# Shaping a minibinder for exodeoxyribonuclease III

The target is exodeoxyribonuclease III from Acanthomorphata, possibly a single domain: MNTLILRITLNPLLHQYMKVELHCWNVRGINSPLKRRKVYAHLRTLKADISFLQETHIKTTAAKILRPSWASHVFQSNFSTKARGVAILIKKTIAFIHKQTISDQRGRYLIVKGELNSVPVTLINVYGPNFDDPIFFQNLFNTIPDMSNSNIILGGDLNCVLDPVLDRQHSQTSSSESSVTLNNLMQSYNLVDIWSFLNPTAKYFSFFSAVHKP

The starting binder has 92 residues: MDERRRRILYLNPGLPPPPPGASPEERRLRRQANLILAAYAMADADGSYPSRAEIAARLGRTERTVRRVLERLRRTDPEAGELAAEAWSRFP

Folding the sequences together gives this model.
């Protein structure tokens, strides 16, 4: 689970900011009521303001089962009980005004435009293909509405390597076509890998830990 | 592995994407400025800010070099340069 505290600018002239705690979690199926309760309780303990969930495994006709009591908004791109599905949960204490949702019929991404305390935001939750599909990211970025007038927060389980030195055991050998495409899109749109930038030592130690502590 | 796959990408609207005709140097300067703005927009788990020395180290630079980058940006893109310089001044 990746946790990030965002300071979203409310009024830059007065240095007024809103702190938003974001959690990104591949839950590996929450169709079970017991597992859903455990996930909800864990997010509540973490004081999650916004949660990006991947691999929900909820079919489209059962979307109503994903409804934690502490959430004012639940957005979903569903697929099946066995694969994919992404969700965005917004805590009811967060002043969110919904403007637009773009859902993926294949359960791999979800785009939610709105306002947090009157500040424009675009929340994007992604579950990337587990195979090399560079067209996937190009199509995703082509679908995102007007990025220049909104705080863009794109998170998820991307299933690709963004830093081949730190993200792979074989440091120099390859970026997939998906990784190259995503890196080019990030540069073109001036998107920053915030968690990796703020946690370079933790990411490096996690790489070594993955070799010795699976 | 799980931590390496999970990412959170951020764009601050105060530093929009560079225009299509921007030179490689202009794109590089704006990317470095965006990293400074992103660091300012973020807090670690205990709500503290990284120091200017920590920010510079994560950019692979010295504090002096970061100031020179920001001075260069202020000449080529004054609006973006002022935002990044203000954020830089707020770090301890």

The binder's strand, Arg6 to Leu11, forms backbone hydrogen bonds with target Ile152, Leu154, Gly156, Val192 and Ile194. Its first helix covers hydrophobic target residues including Ile194 and Phe197. All structures and outcomes here are computed predictions, untested by experiment. Each mutant is made from, and compared with, the baseline: the best design so far.

## Tyr10Ile, Arg31Leu and Leu35Gln

Are these substitutions neutral for binding?

Prediction: No, they are detrimental. Binder Tyr10 hydrogen-bonds to target Asn151, Leu35 rests against target Val192 and Phe197, and Arg31 is peripheral. Isoleucine lacks the hydroxyl, and glutamine brings polarity to a hydrophobic patch. Either could hurt, but the mutant cannot be placed reliably.

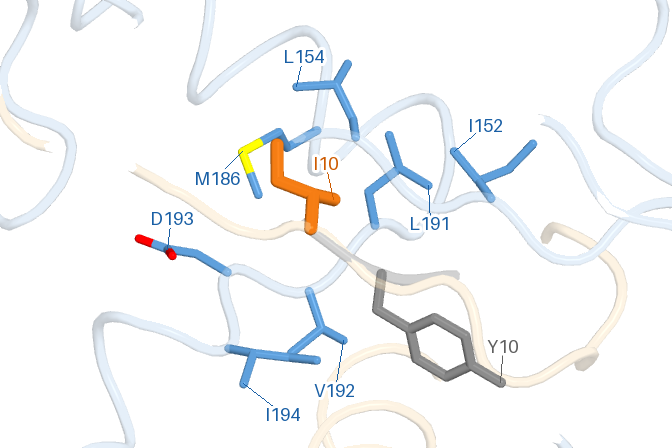
Tyr10Ile near target Val192 and Ile194, with the old side chain gray, the new one orange and target residues blue. Throughout, dashed lines are the polar contacts of just the one model drawn; a bond that most other predictions lack is treated as absent in the text.

## Arg4Tyr, Arg31Glu and Ala41Ile

Does this mutant strengthen or weaken binding?

Prediction: It weakens it. Binder Arg4 lies against target Asp167, and Ala41 pairs with the backbone of target Arg7. Losing positive charge beside an aspartate, or crowding a backbone contact, might be responsible, though the new contacts are uncertain.

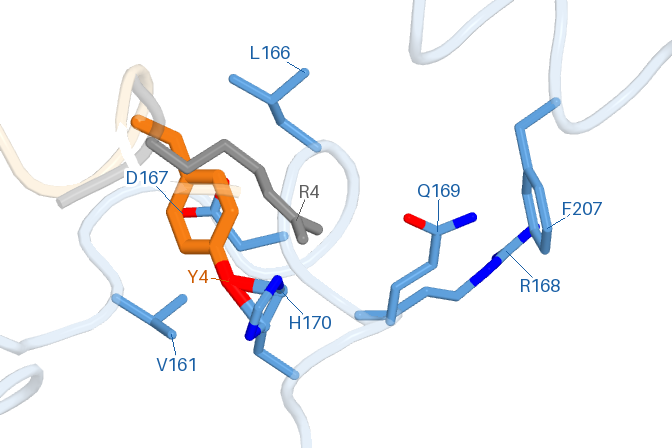
Arg4Tyr near target Asp167 and Arg168.

## Leu15Met, Arg31Gln and Tyr40Trp

Is binding increased, decreased or unchanged?

Prediction: Increased, and this mutant becomes the baseline. Binder Met15 keeps the backbone hydrogen bond to target Asn190, while Gln31, like the arginine, only grazes the target. Binder Trp40 gives up tyrosine's hydrogen bond and packing with target Tyr17, and brushes target Thr9 and Pro12. These contacts do not explain the gain.

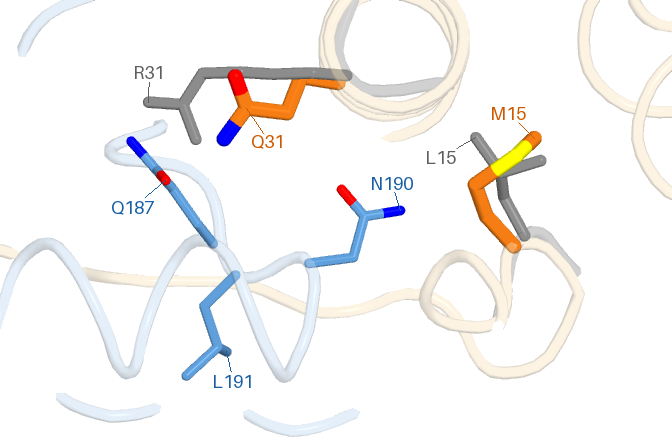
Arg31Gln and Leu15Met near target Gln187, Asn190 and Leu191.

## Trp40Tyr and Met42Gln

How is binding affected by this pair?

Prediction: Positively, so both carry forward. The restored binder Tyr40 lies against target His15 and Tyr17. Binder Met42 contacts target Leu6 and Ile194, whereas Gln42 meets target Leu198. The binder also shifts, bringing its Leu9 against target Val192 and its Tyr10 from target Ile153 to Leu6. A better overall fit may be the cause, but neither substitution can be credited alone.

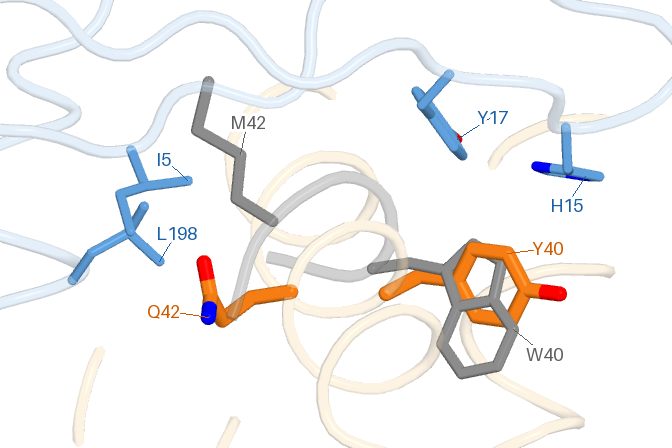
Met42Gln and Trp40Tyr near target His15, Tyr17 and Leu198, with the old binder laid onto the new pose.

## Arg7Tyr and Ala57Leu

Is this a neutral change as far as binding goes?

Prediction: No, it is highly detrimental. Binder Tyr7 keeps arginine's backbone pairing and packing, and adds hydrogen bonds to target Leu162 and Asp167, but loses the salt bridge to target Asp193. The new bonds may be a poor trade for that charge pair. Position 57 has little contact either way, and binder Met15 loses its bond to target Asn190.

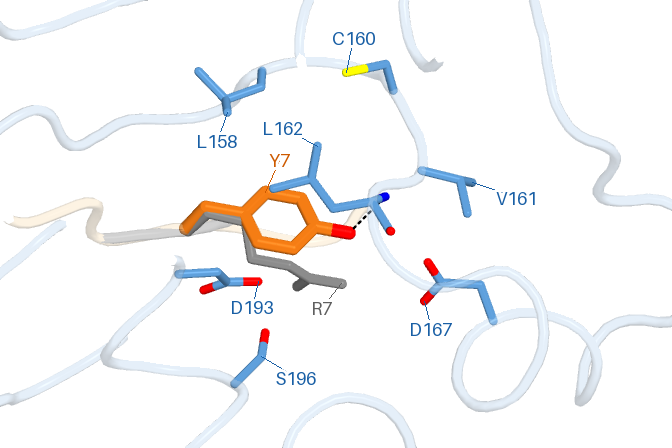
Arg7Tyr near target Leu162, Asp167 and Asp193.

## Arg5His, Ala38Gly and Ala87Glu

Is this mutant expected to bind more strongly or more weakly?

Prediction: Far more weakly. In the baseline, binder Arg5 hydrogen-bonds to target Asn159, Ala38 sits against target Ile194, and Ala87 skims target His15. Glycine removes a packing methyl group and tends to destabilize helices, while histidine has less reach than arginine. Without a dependable model of the complex, these remain possibilities.

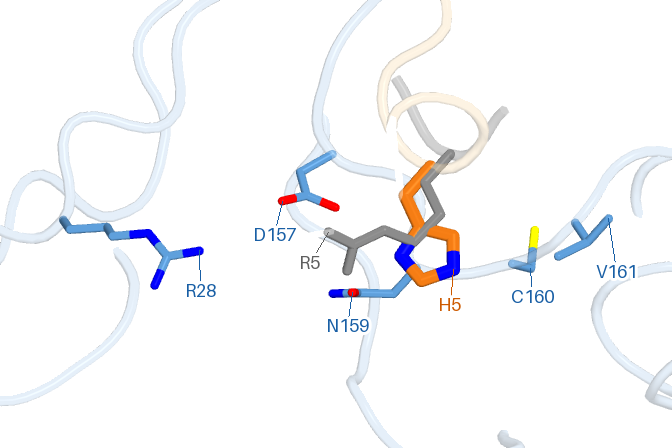
Arg5His near target Asp157 and Asn159.

## Arg5Tyr, Arg7Lys and Pro16Phe

Does binding count as increased, decreased or unchanged here?

Prediction: Greatly decreased. Binder Tyr5 lies along target Asn159 to Val161 without arginine's hydrogen bonds. Binder Lys7 keeps only the backbone bond to target Gly156, losing the packing and salt bridge, so positive charge alone may not suffice. Binder Phe16 finds no lasting partner. The binder shifts, and its Ile8 loses backbone pairing with target Ile194 and Trp195.

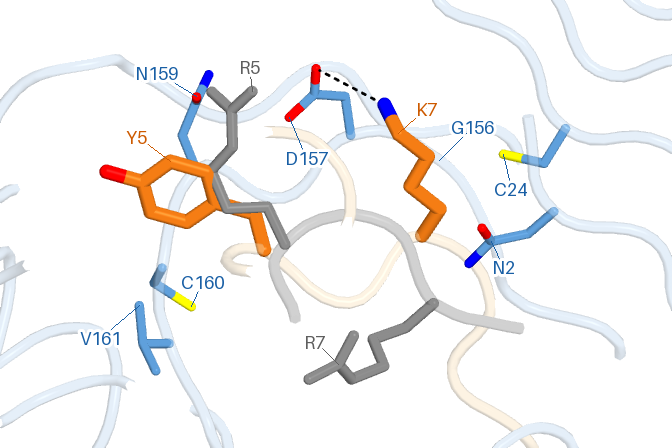
Arg7Lys and Arg5Tyr near target Gly156, Asn159 and Val161.

## Arg6Tyr and Ile8Leu

What do these substitutions do to binding?

Prediction: They weaken it sharply. Binder Tyr6 packs more widely than arginine, reaching target Leu4, Cys24 and Asn26, but lacks the backbone bond to target Asn2. Binder Leu8 trades packing with target Leu4, Ile194 and Trp195 for Leu6, and loses the backbone bond to Trp195. Isoleucine's branching near the backbone may suit this strand better, though its effect is not isolated.

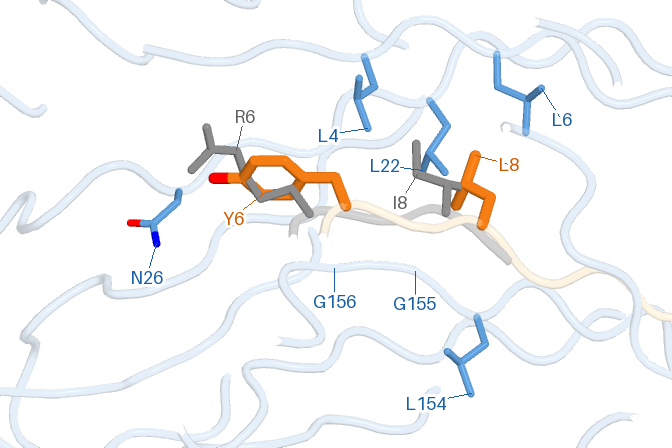
Ile8Leu and Arg6Tyr near target Leu4, Leu6 and Leu22.

## Leu9Val, Arg30Gln and Gln31His

Is this combination neutral for binding?

Prediction: No, it is very harmful. The shorter binder Val9 stays paired with target Leu154 but no longer reaches target Leu191 or Asp193. In the current baseline, binder Gln31 hydrogen-bonds to target Met186, Asn190 and Leu191, whereas His31 merely rests on target Val192. These losses probably outweigh binder Gln30's closer contact with target Asn190.

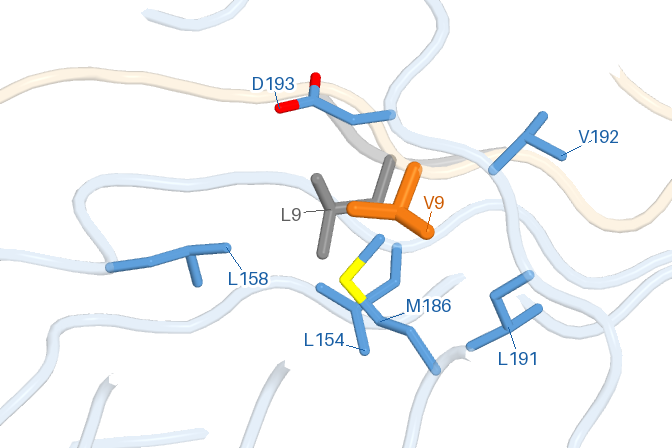
Leu9Val near target Leu154, Met186 and Leu191.

## Pro18Arg, Leu37Asp and Leu59Ile

Does this mutant tighten or loosen binding?

Prediction: It loosens it greatly. In the baseline, binder Pro18 meets target Ser188, Leu59 meets target Phe197, and Leu37 grazes target His15 and Tyr17. Removing proline could slacken the loop, and aspartate is a poor helix former, but no trustworthy placement emerges to support either idea.

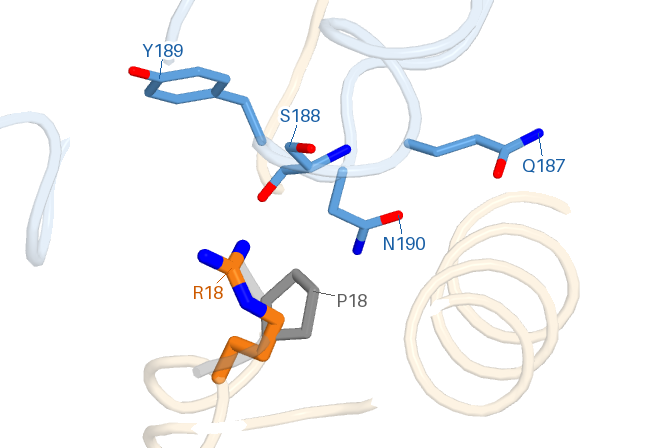
Pro18Arg near target Ser188 and Tyr189, with the mutant laid onto the earlier design's pose.

## Tyr10Phe, Leu35Phe and Ala38Gly

Does binding rise, fall or hold steady?

Prediction: It falls steeply. Binder Tyr10 hydrogen-bonds to target Thr9 and Asn151, which phenylalanine's side chain cannot do. Binder Phe35 adds bulk where leucine meets target Val192 and Phe197, and Gly38 removes the methyl against target Ile194. Any of these could contribute, and the mutant's position on the target is unresolved.

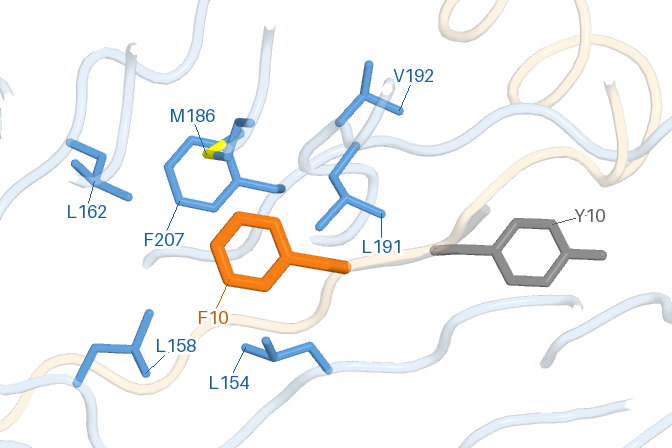
Tyr10Phe near target Leu154, Leu191 and Val192.

## Ile8Gln and Leu9Tyr

How does binding respond to this pair?

Prediction: Very negatively. Binder Gln8 abandons isoleucine's hydrophobic partners for target Gly156. Binder Tyr9 leaves target Leu154 and Met186 for Leu158 and Leu162, the baseline partners of binder Arg7. Binder positions 7 to 9 all lose their backbone pairing, suggesting that the polar and bulky replacements push the strand out of register.

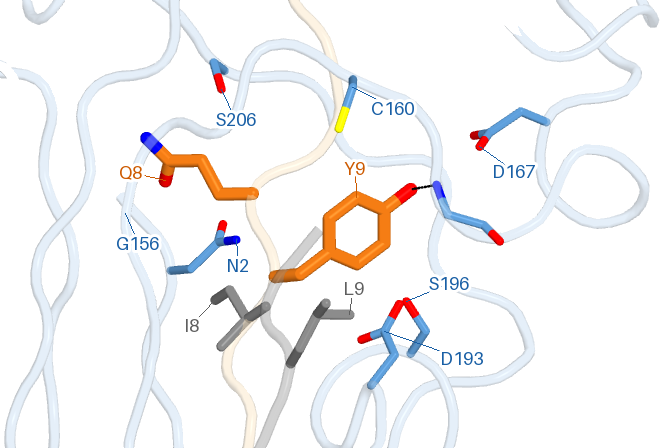
Leu9Tyr and Ile8Gln near target Gly156, Leu162 and Asp193, with the old binder laid onto the new pose.

## Met15Leu, Ala22Leu and Arg30Tyr

Are these changes neutral as far as binding goes?

Prediction: No, they are beneficial, and all three join the baseline. Binder Leu15 retains the backbone bond to target Asn190, Tyr30 only brushes that residue as arginine does, and position 22 still has no stable contact. These local contacts leave the gain unexplained. Elsewhere, binder Arg6 gains packing with target Leu4, and binder Ile8 exchanges target Leu22 for Leu6, so the effect may be indirect.

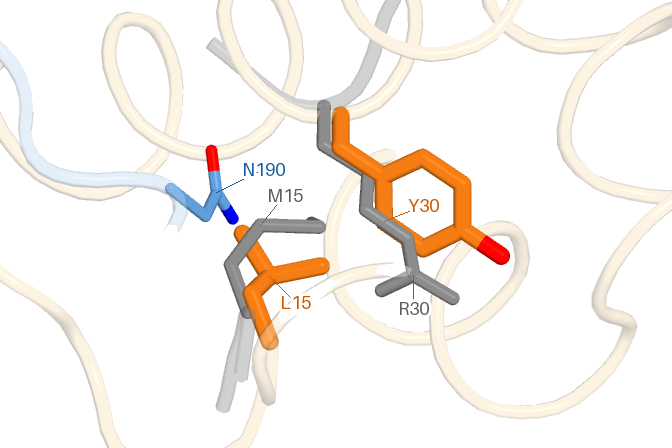
Met15Leu and Arg30Tyr near target Asn190.

## Leu11Phe, Pro13Leu and Pro18Asn

Is binding expected to strengthen or weaken?

Prediction: To weaken greatly. Binder Phe11 preserves leucine's contacts, and Asn18 swaps packing with target Asn190 for a hydrogen bond to the backbone of target Gln187. Binder Leu13, however, loses proline's hold on target Asn149 to Asn151, and binder Leu15 and Gln31 lose their bonds to target Asn190. The prolines may help shape this loop to the target.

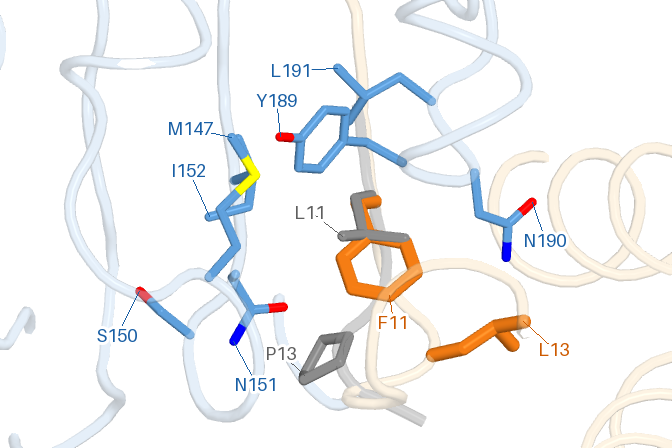
Leu11Phe and Pro13Leu near target Ser150, Asn151 and Ile152.

## Tyr10Ile and Asn34Lys

Is the effect on binding an increase, a decrease or no change?

Prediction: A large decrease. Binder Tyr10 hydrogen-bonds to target Asn151, and binder Asn34 to the backbone of target Asn190. Isoleucine cannot make the first bond, and lysine may be too long for the second, though the mutant yields no reliable arrangement to inspect.

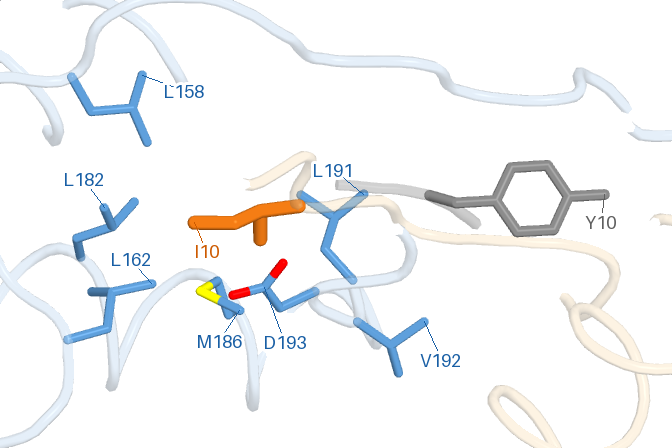
Tyr10Ile near target Leu191, Val192 and Asp193, with the mutant laid onto the earlier design's pose.

## What does this target want from a binder?

The best design is the Met15Leu, Ala22Leu and Arg30Tyr mutant: MDERRRRILYLNPGLPPPPPGLSPEERRLYQQANLILAAYAQADADGSYPSRAEIAARLGRTERTVRRVLERLRRTDPEAGELAAEAWSRFP

It differs from the start by Ala22Leu, Arg30Tyr, Arg31Gln and Met42Gln. Its interface is modelled with confidence, and its predicted binding is far better than the starting binder's.

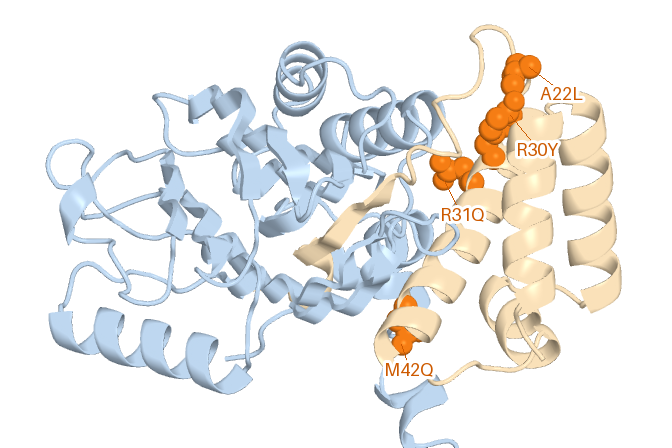
The final complex, with the target pale blue, the binder pale orange and side chains that differ from the start as orange spheres.

The predictions favor keeping the binder strand that pairs with the target's backbone. That means arginines at 5 to 7, aliphatic Ile8 against target Ile194 and Trp195, Leu9 long enough to reach target Leu191, and Tyr10 hydrogen-bonding to target Asn151. Binder Arg7's salt bridge is absent from the final model, so its packing may matter alongside its charge.

Around the strand, they favor binder Pro13 in the loop, the amides Gln31 and Asn34 bonding to the target backbone near Asn190, and Gln42 beside target Leu198. Nonpolar binder Leu35, Ala38 and Leu59 cover target Val192, Ile194 and Phe197.

Every mutant combines substitutions, so single-position preferences are inferences. With that caution, the predictions favor avoiding strand substitutions, even conservative ones, as well as glycine at binder position 38, loss of Pro13 or Pro18, and extra aromatic contact gained at the cost of backbone hydrogen bonds.